# Nanobody design review: ribosomal protein uS15

The target was small ribosomal subunit protein uS15 from Mesoplasma florum.

Target sequence: MISKTRKAEIIKEFGGSEANTGLAEVQIALLTEDIANMTEHLKEHKKDVPTRRTLLKKVAQRRHLLDFLIKKDVNRYKEIIAKLGLRK

Starting nanobody, numbered sequentially along the chain: QVQLVESGGGLVQPGGSLRLSCAASGSTSSIKEIGWYRQAPGEQRESVASMLVFGIKLYADSVKGRFTISRDNAKNTVALQMNSLKPEDTAVYYCHAVVGVRGRLYDYWGQGTQVTVSS

Predicted complex (target, then binder):
Amino acid sequence: MISKTRKAEIIKEFGGSEANTGLAEVQIALLTEDIANMTEHLKEHKKDVPTRRTLLKKVAQRRHLLDFLIKKDVNRYKEIIAKLGLRK
Amino acid sequence: QVQLVESGGGLVQPGGSLRLSCAASGSTSSIKEIGWYRQAPGEQRESVASMLVFGIKLYADSVKGRFTISRDNAKNTVALQMNSLKPEDTAVYYCHAVVGVRGRLYDYWGQGTQVTVSS
Repeated sequence: MISKTRKAEIIKEFGGSEANTGLAEVQIALLTEDIANMTEHLKEHKKDVPTRRTLLKKVAQRRHLLDFLIKKDVNRYKEIIAKLGLRK
Repeated sequence: QVQLVESGGGLVQPGGSLRLSCAASGSTSSIKEIGWYRQAPGEQRESVASMLVFGIKLYADSVKGRFTISRDNAKNTVALQMNSLKPEDTAVYYCHAVVGVRGRLYDYWGQGTQVTVSS
């Protein structure tokens, strides 16, 4: 789980201020952090089924938001995947 | 909207090998997990091996070192190489996929293929 401090940093970085939580880029960035943390957790806790399913849900959520960006503004999509190091 | 078809089951002697294959069709780009479960008569269905996102592979303790899951993305198939088979491995083996769409998960199952390990 992301700390409150880390969450605020991500919101500010991707949304331009700590209050700007509604942008797709902010949600994609928060999901990316959660996904990374859960992926590392599962390497050591391979039998944690609830976390395994939550990880898969968040990956599907992130893809949905990325697909939304592709349709709305492909340049925002290209920028966010480059900034987060994501593959298409 | 994913269809799964298993193949490769059969009768084998203890110590032998089998290779199961699962062909996936339909909306396969949304698959977040694909793998194998098995069910012996009178038992609950149990996870055997799974391949998750990011190349993560998970195995049941009872099959570690003997079974290997692999994926052929070009053919949309997932295989389970089963070596050093034991009578305890006798079960119906099911291909299973988890599809993720808009943050929801959907489970799909094949019809199963029988594996029998007996002298």

Every structure and outcome here is a computed prediction of the interface, not a laboratory measurement.

Round 1. V101S and D107S changed the binder's CDR3, where Val101 grazed target Ala60 and Asp107 formed a salt bridge with target Arg53. Predicted binding was much weaker, and the starting sequence remained the working design. The variant had no reliable placement on the target. Serine cannot replace the aspartate's negative charge, a plausible cause, although the two edits were not separated.

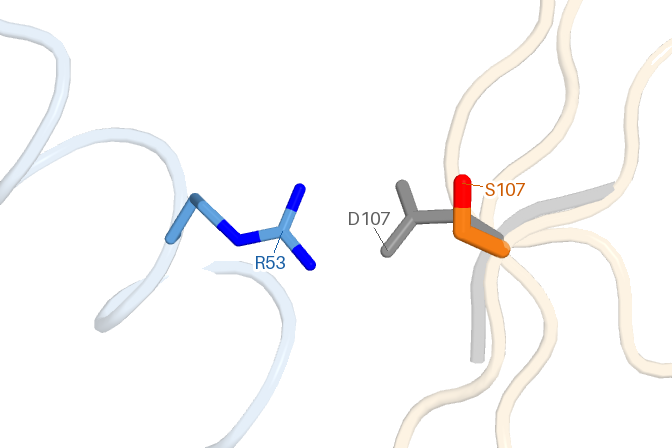
D107S overlaid on the earlier pose near target Arg53, with the old side chain gray, the new one orange and target residues blue. In every panel, a dashed line is a polar contact in that particular model; some don't hold up in repeat predictions, and the text doesn't count them.

Round 2. L52I and L58F were made in CDR2. Binder Leu52 had rested against target Arg52, and Leu58 against target Lys46 and Arg52. The pair scored above the starting sequence and became the working design. Ile52 kept the arginine contact and also reached target Leu56, while Phe58 kept the leucine's partners. A flat aromatic ring probably suits these long, positively charged side chains, though this round alone could not divide the credit.

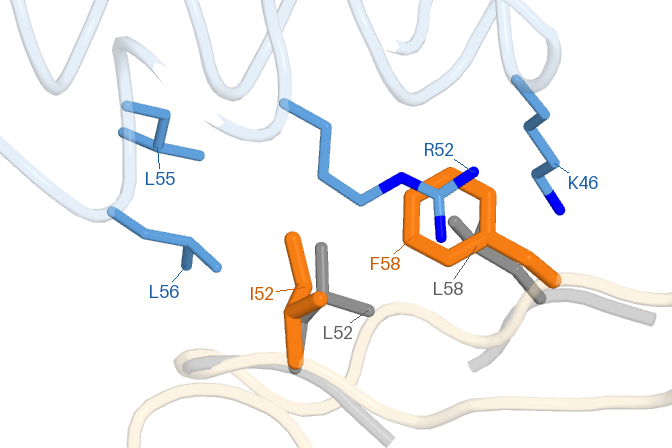
L52I and L58F beside target Lys46, Arg52, Leu55 and Leu56.

Round 3. V98D and D107S replaced CDR3's Val98, which lay against target Leu56, and Asp107, the partner of target Arg53. The variant was a far poorer predicted binder and was dropped. No trustworthy binding arrangement emerged. Putting a charge against a hydrophobic leucine and removing a salt bridge could each have been costly.

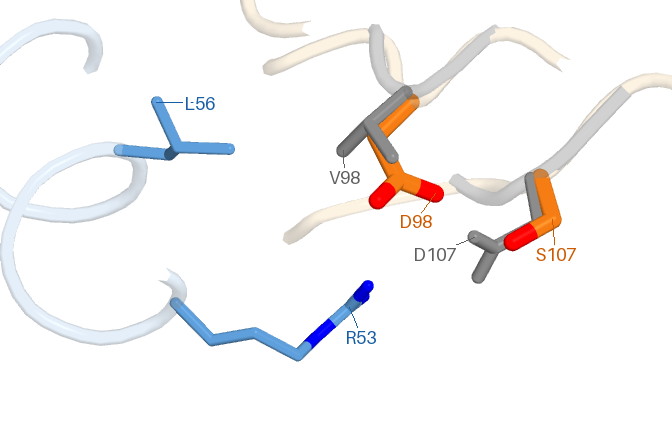
V98D and D107S overlaid on the earlier pose, with target Arg53 and Leu56.

Round 4. V101I and R102G altered neighbouring CDR3 residues: Val101 only brushed target Ala60, while Arg102 leaned on target His64. Predicted binding was stronger, and both edits entered the working design. Ile101 had no consistent target contact and Gly102 hardly met His64, so the contacts did not explain the gain. Shedding a positive charge near a basic surface, or freeing the loop with glycine, may have helped.

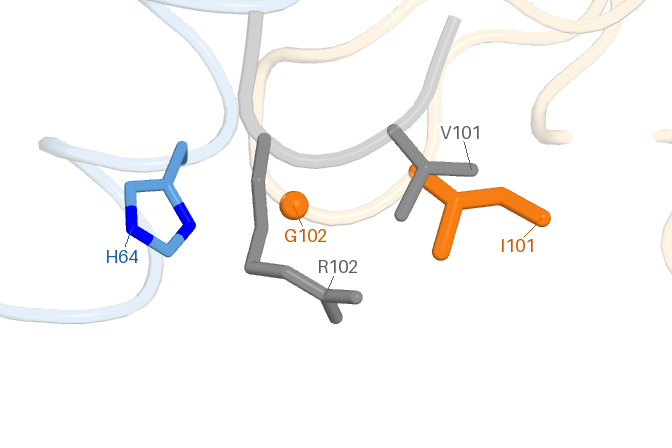
V101I and R102G near target His64.

Round 5. F58Y added a hydroxyl to the CDR2 ring lying on target Lys46 and Arg52, and G103N gave a side chain to a CDR3 position that skimmed target Lys57, Ala60, Gln61 and His64. The variant scored about level with the working design and was not adopted. Tyr58 lay against target Lys46 and Lys47, Asn103 met Gln61, and binder Val53 and Phe54 picked up contacts. However, binder Ser50 lost its hydrogen bond to target Arg52, and binder Glu33 and Ile52 left target Leu56. Gains and losses seemed to cancel.

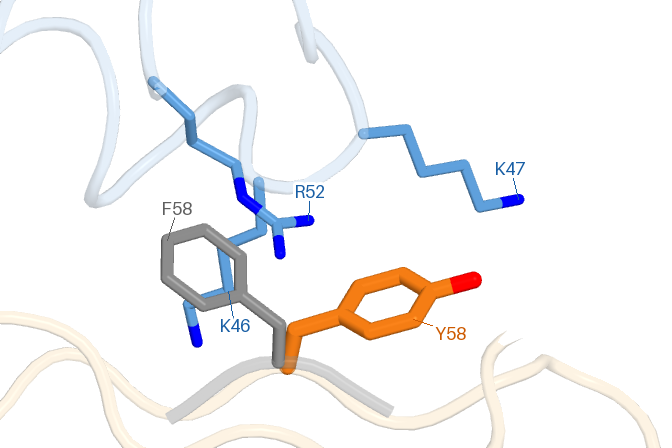
F58Y with target Lys46, Lys47 and Arg52.

Round 6. L105E put an acid in place of CDR3's Leu105, which nestled against target Arg53, Leu56 and Lys57. It scored far below the working design and was discarded. The prediction could not settle on a bound pose. Although glutamate might pair with the basic residues, the leucine's fit against Leu56 and the hydrocarbon stems of its neighbours probably mattered more.

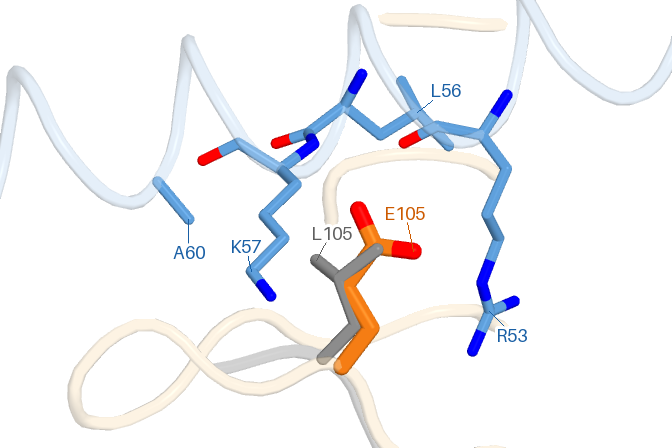
L105E overlaid on the earlier pose, among target Arg53, Leu56, Lys57 and Ala60.

Round 7. K32W and S50Q enlarged two binder residues. Lys32 in CDR1 had stretched across target Leu56, Val59 and Ala60, and Ser50 in CDR2 had hydrogen-bonded to target Arg52. Predicted binding was far weaker, so neither edit was kept. The complex was no longer modelled with confidence. Tryptophan may have crowded the helix, or glutamine may have overshot the serine's hydrogen bond; the pairing left this open.

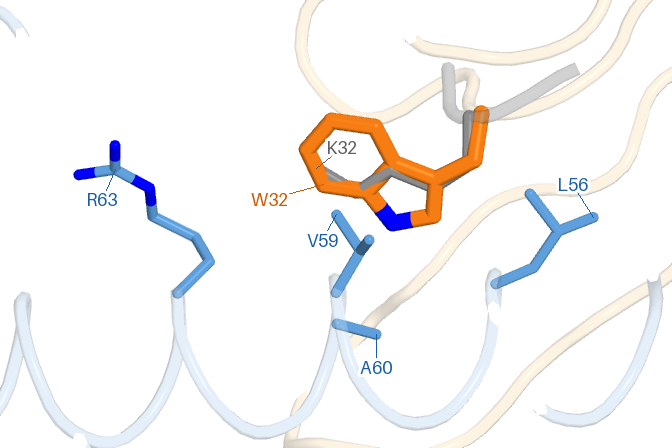
K32W beside target Leu56, Val59, Ala60 and Arg63.

Round 8. F54L and D107N changed CDR2's Phe54, which covered target Ile35 and Val59, and CDR3's Asp107, paired with target Arg53. This was a much poorer predicted binder, and the working design stood. No dependable pose was found. Leucine offers less hydrophobic surface than phenylalanine, and asparagine keeps aspartate's shape without its charge. Either loss could have been responsible.

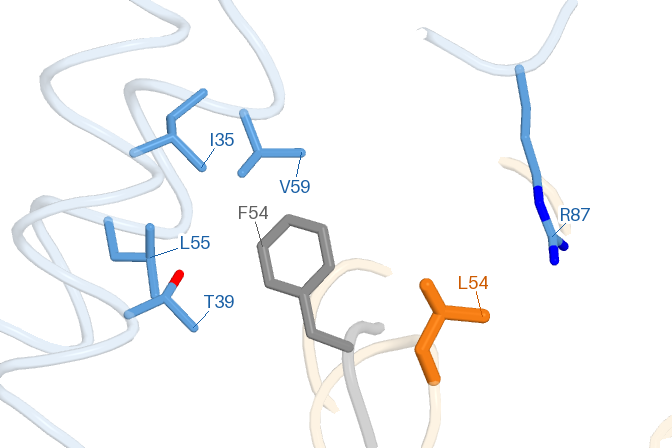
F54L overlaid on the earlier pose, near target Ile35, Thr39, Leu55 and Val59.

Round 9. G100K placed a long, charged side chain in CDR3, where Gly100 made only glancing contact with target Ala60. The variant scored well below the working design, a large drop, and was set aside. Its position on the target was uncertain. Lysine may have lacked room, been repelled by the basic helix, or disturbed a loop shape that needed glycine.

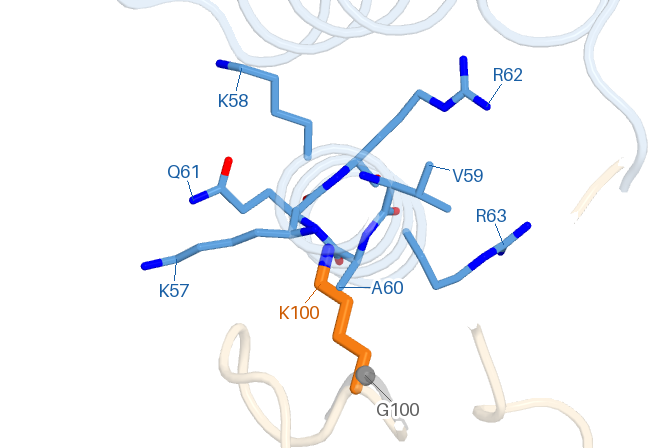
G100K overlaid on the earlier pose, beside the target stretch from Lys57 to Arg63.

Round 10. K32L replaced the CDR1 lysine lying over target Leu56, Val59 and Ala60. Predicted binding was stronger, and Leu32 joined the working design. The leucine sat on Leu56 and Ala60, no longer reaching Val59, and binder Ser29 gained a backbone hydrogen bond to target Arg63. This hydrophobic patch probably preferred an uncharged partner of moderate size, particularly with the positive Arg63 next door.

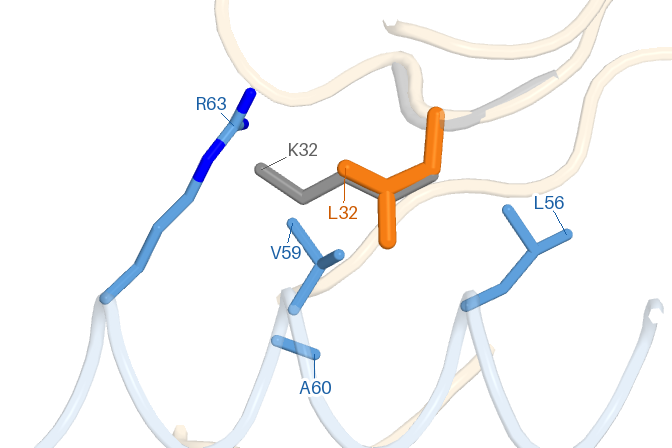
K32L with target Leu56, Val59, Ala60 and Arg63.

Round 11. L32D exchanged that leucine, seated on target Leu56 and Ala60, for a short acid. The result was a far poorer predicted binder, and Leu32 stayed. Asp32 formed a salt bridge with target Arg63, but the hydrophobic contacts disappeared, as did binder Ser29's hydrogen bond. The new charge pair apparently could not repay those losses.

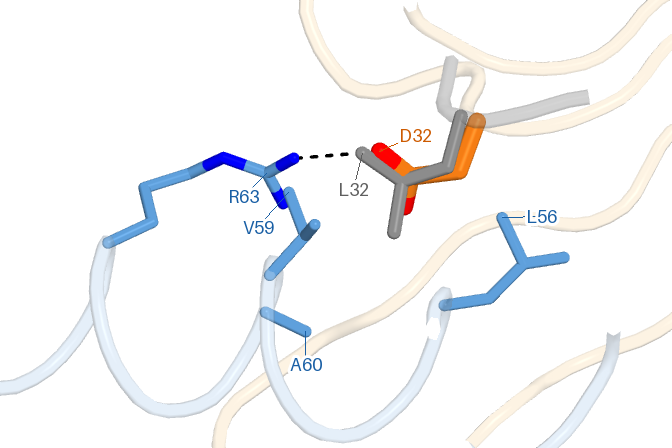
L32D next to target Leu56, Val59, Ala60 and Arg63.

Round 12. L32D was combined with R104P. Binder Leu32 lay on target Leu56 and Ala60, while Arg104 in CDR3 scarcely reached Ala60. The pair scored far below the working design and was rejected. Asp32 again paired with target Arg63, which made a backbone hydrogen bond with binder Gly100 instead of Ser29, and Pro104 had no lasting contact. Since L32D alone had caused a large drop, the proline's own effect was unclear.

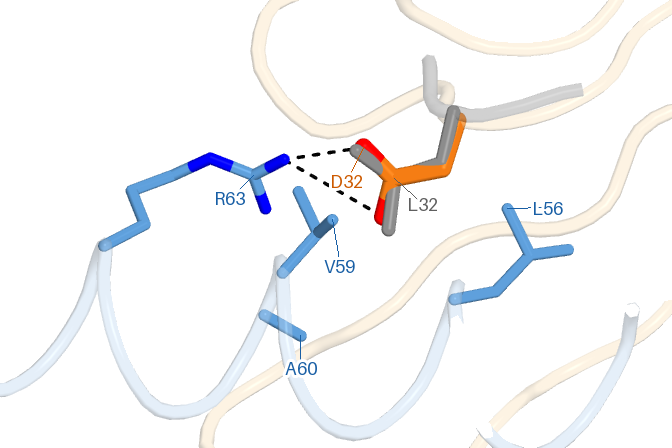
L32D in the double variant, with target Leu56, Val59, Ala60 and Arg63.

Round 13. V53I added a methyl group to CDR2's Val53, which by then only lightly touched target Leu56 and Val59. Predicted binding was essentially unchanged, and the working design kept valine. Ile53 made firmer contact with Val59 to no evident benefit, suggesting that the position tolerated either branched side chain.

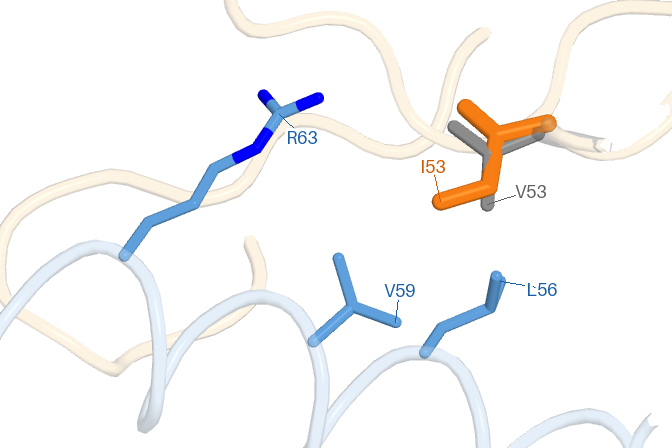
V53I near target Leu56, Val59 and Arg63.

Round 14. S50F and F58W added aromatic bulk to CDR2, where Ser50 hydrogen-bonded to target Arg52 and Phe58 rested on target Lys46 and Arg52. The variant was a poorer predicted binder and was not carried forward. Phe50 lay against Arg52, while Trp58 contacted Lys46 and hydrogen-bonded to its backbone. The serine's hydrogen bond was gone, and binder Ile52 lost target Leu56. Together, the larger rings may have displaced the loop.

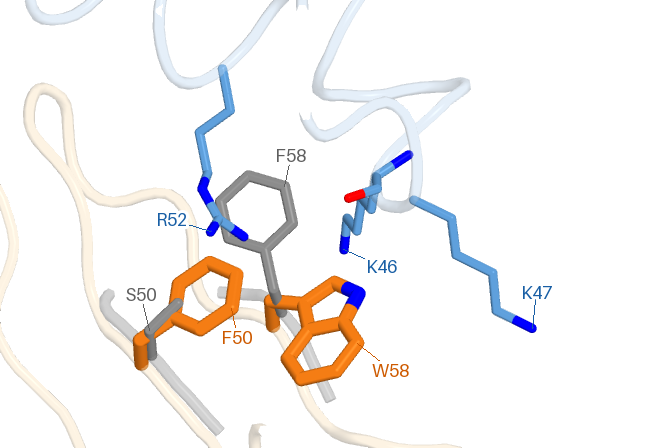
S50F and F58W with target Lys46, Lys47 and Arg52.

Round 15. F58R put a positive charge in place of the binder ring between target Lys46 and Arg52. It scored below the working design, which kept Phe58. Arg58 still touched Lys46 but brought its charge close to Arg52. Binder Ile56 gained target Leu42, while Ser50 lost its hydrogen bond and Ile52 its contact with target Leu56. Repulsion and the missing ring probably both contributed.

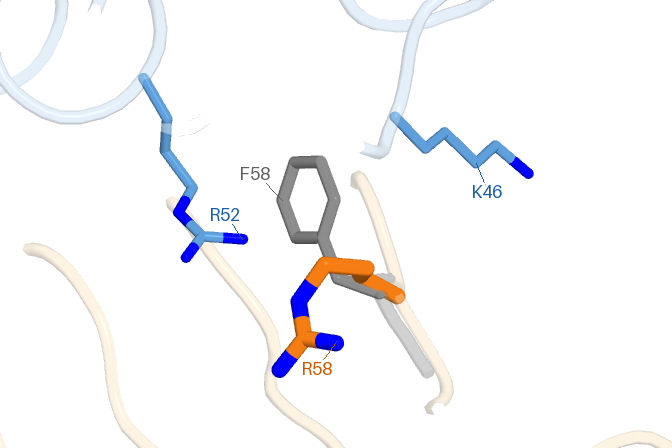
F58R beside target Lys46 and Arg52.

Round 16. F58L restored the original leucine in place of binder Phe58, the partner of target Lys46 and Arg52. Predicted binding was weaker, and the reversal was not kept. Leu58 touched the same residues and binder Val53 gained target Leu56, yet the Ser50 hydrogen bond and Ile52's contact with Leu56 again vanished. This isolated a benefit from Phe58, which seemed to help hold its CDR2 neighbours in place.

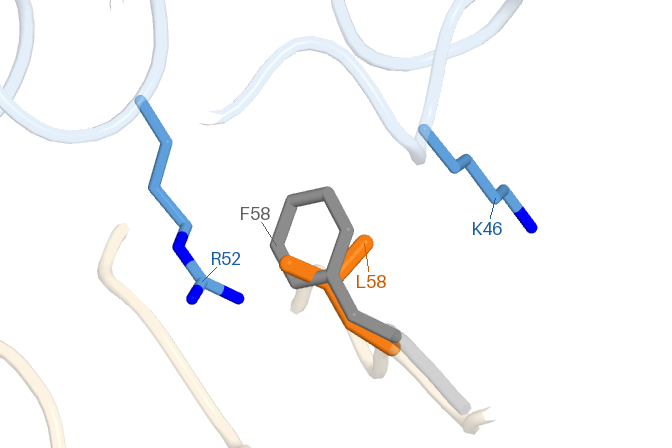
F58L with target Lys46 and Arg52.

Round 17. L105W enlarged the CDR3 leucine tucked against target Arg53, Leu56 and Lys57. The variant was a much poorer predicted binder and was dropped. It yielded no convincing complex. Taken with L105E, this suggested that the site needed a hydrophobic side chain of the right size, with tryptophan too bulky.

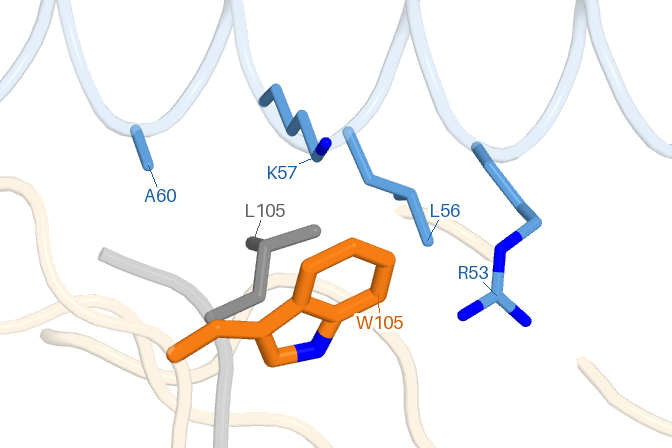
L105W overlaid on the earlier pose, among target Arg53, Leu56, Lys57 and Ala60.

Round 18. I52D and D107W replaced CDR2's Ile52, which lay on target Arg52 and Leu56, and CDR3's Asp107, bridged to target Arg53. They scored far below the working design and were not retained. Asp52 only grazed Leu56 and made no salt bridge with Arg52. Trp107 rested on Arg53, which lost contact with binder Leu105, while binder Phe54 gained target Leu55. Losing both hydrophobic contact and a charge pair likely outweighed the additions.

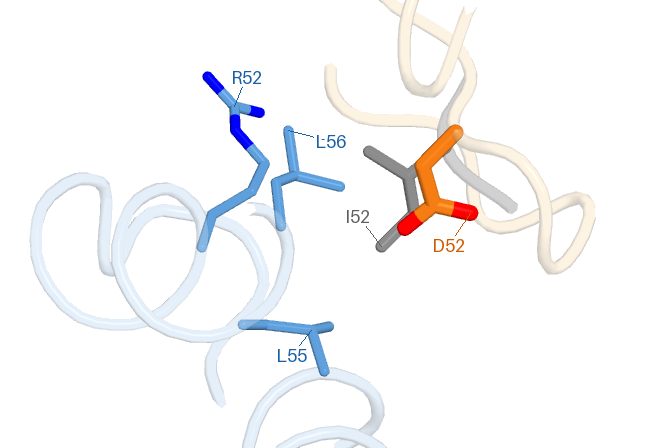
I52D near target Arg52, Leu55 and Leu56.

The best design overall was the working design from round 10, carrying K32L, L52I, L58F, V101I and R102G. Its predicted binding was far stronger than the starting nanobody's, and its interface was modelled with confidence.

Final sequence: QVQLVESGGGLVQPGGSLRLSCAASGSTSSILEIGWYRQAPGEQRESVASMIVFGIKFYADSVKGRFTISRDNAKNTVALQMNSLKPEDTAVYYCHAVVGIGGRLYDYWGQGTQVTVSS

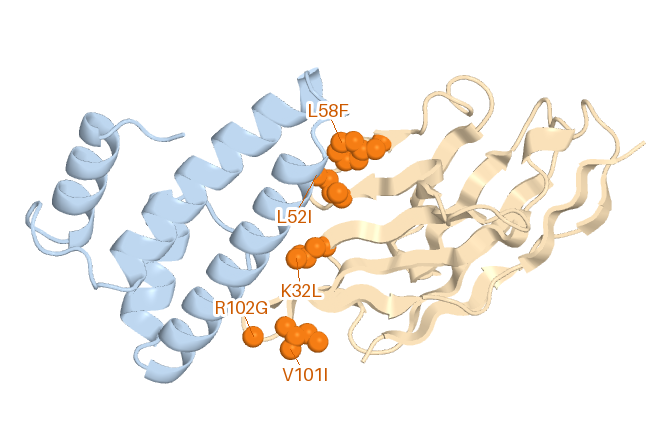
The final complex, with the target pale blue, the binder pale orange and side chains that differ from the start as orange spheres.

The predictions favored a hydrophobic centre around target Leu56, covered by binder Leu32, Ile52, Val98 and Leu105. Leucine was the best residue tried at both 32 and 105. Beside this centre, binder Phe54 covered target Ile35, Thr39 and Val59, and binder Ile56 met target Lys43. Against target Lys46 and Arg52, binder position 58 favored phenylalanine over leucine or arginine, with tyrosine a possible alternative.

Polar contacts framed that centre: binder Glu33 and Ser50 with target Arg52, framework Asp61 with target Lys47, binder Asp107 with target Arg53, and the backbone of binder Ser29 with target Arg63. Every variant lacking Asp107 scored far lower, so an acid there looked worth keeping, although it was never changed alone.

The predictions argued against tryptophan at binder position 105, lysine in place of Gly100, and added positive charge beside target Arg52. Above all, they disfavored trading the hydrophobic residues around target Leu56 for acids, even on this basic surface and even when a new salt bridge formed.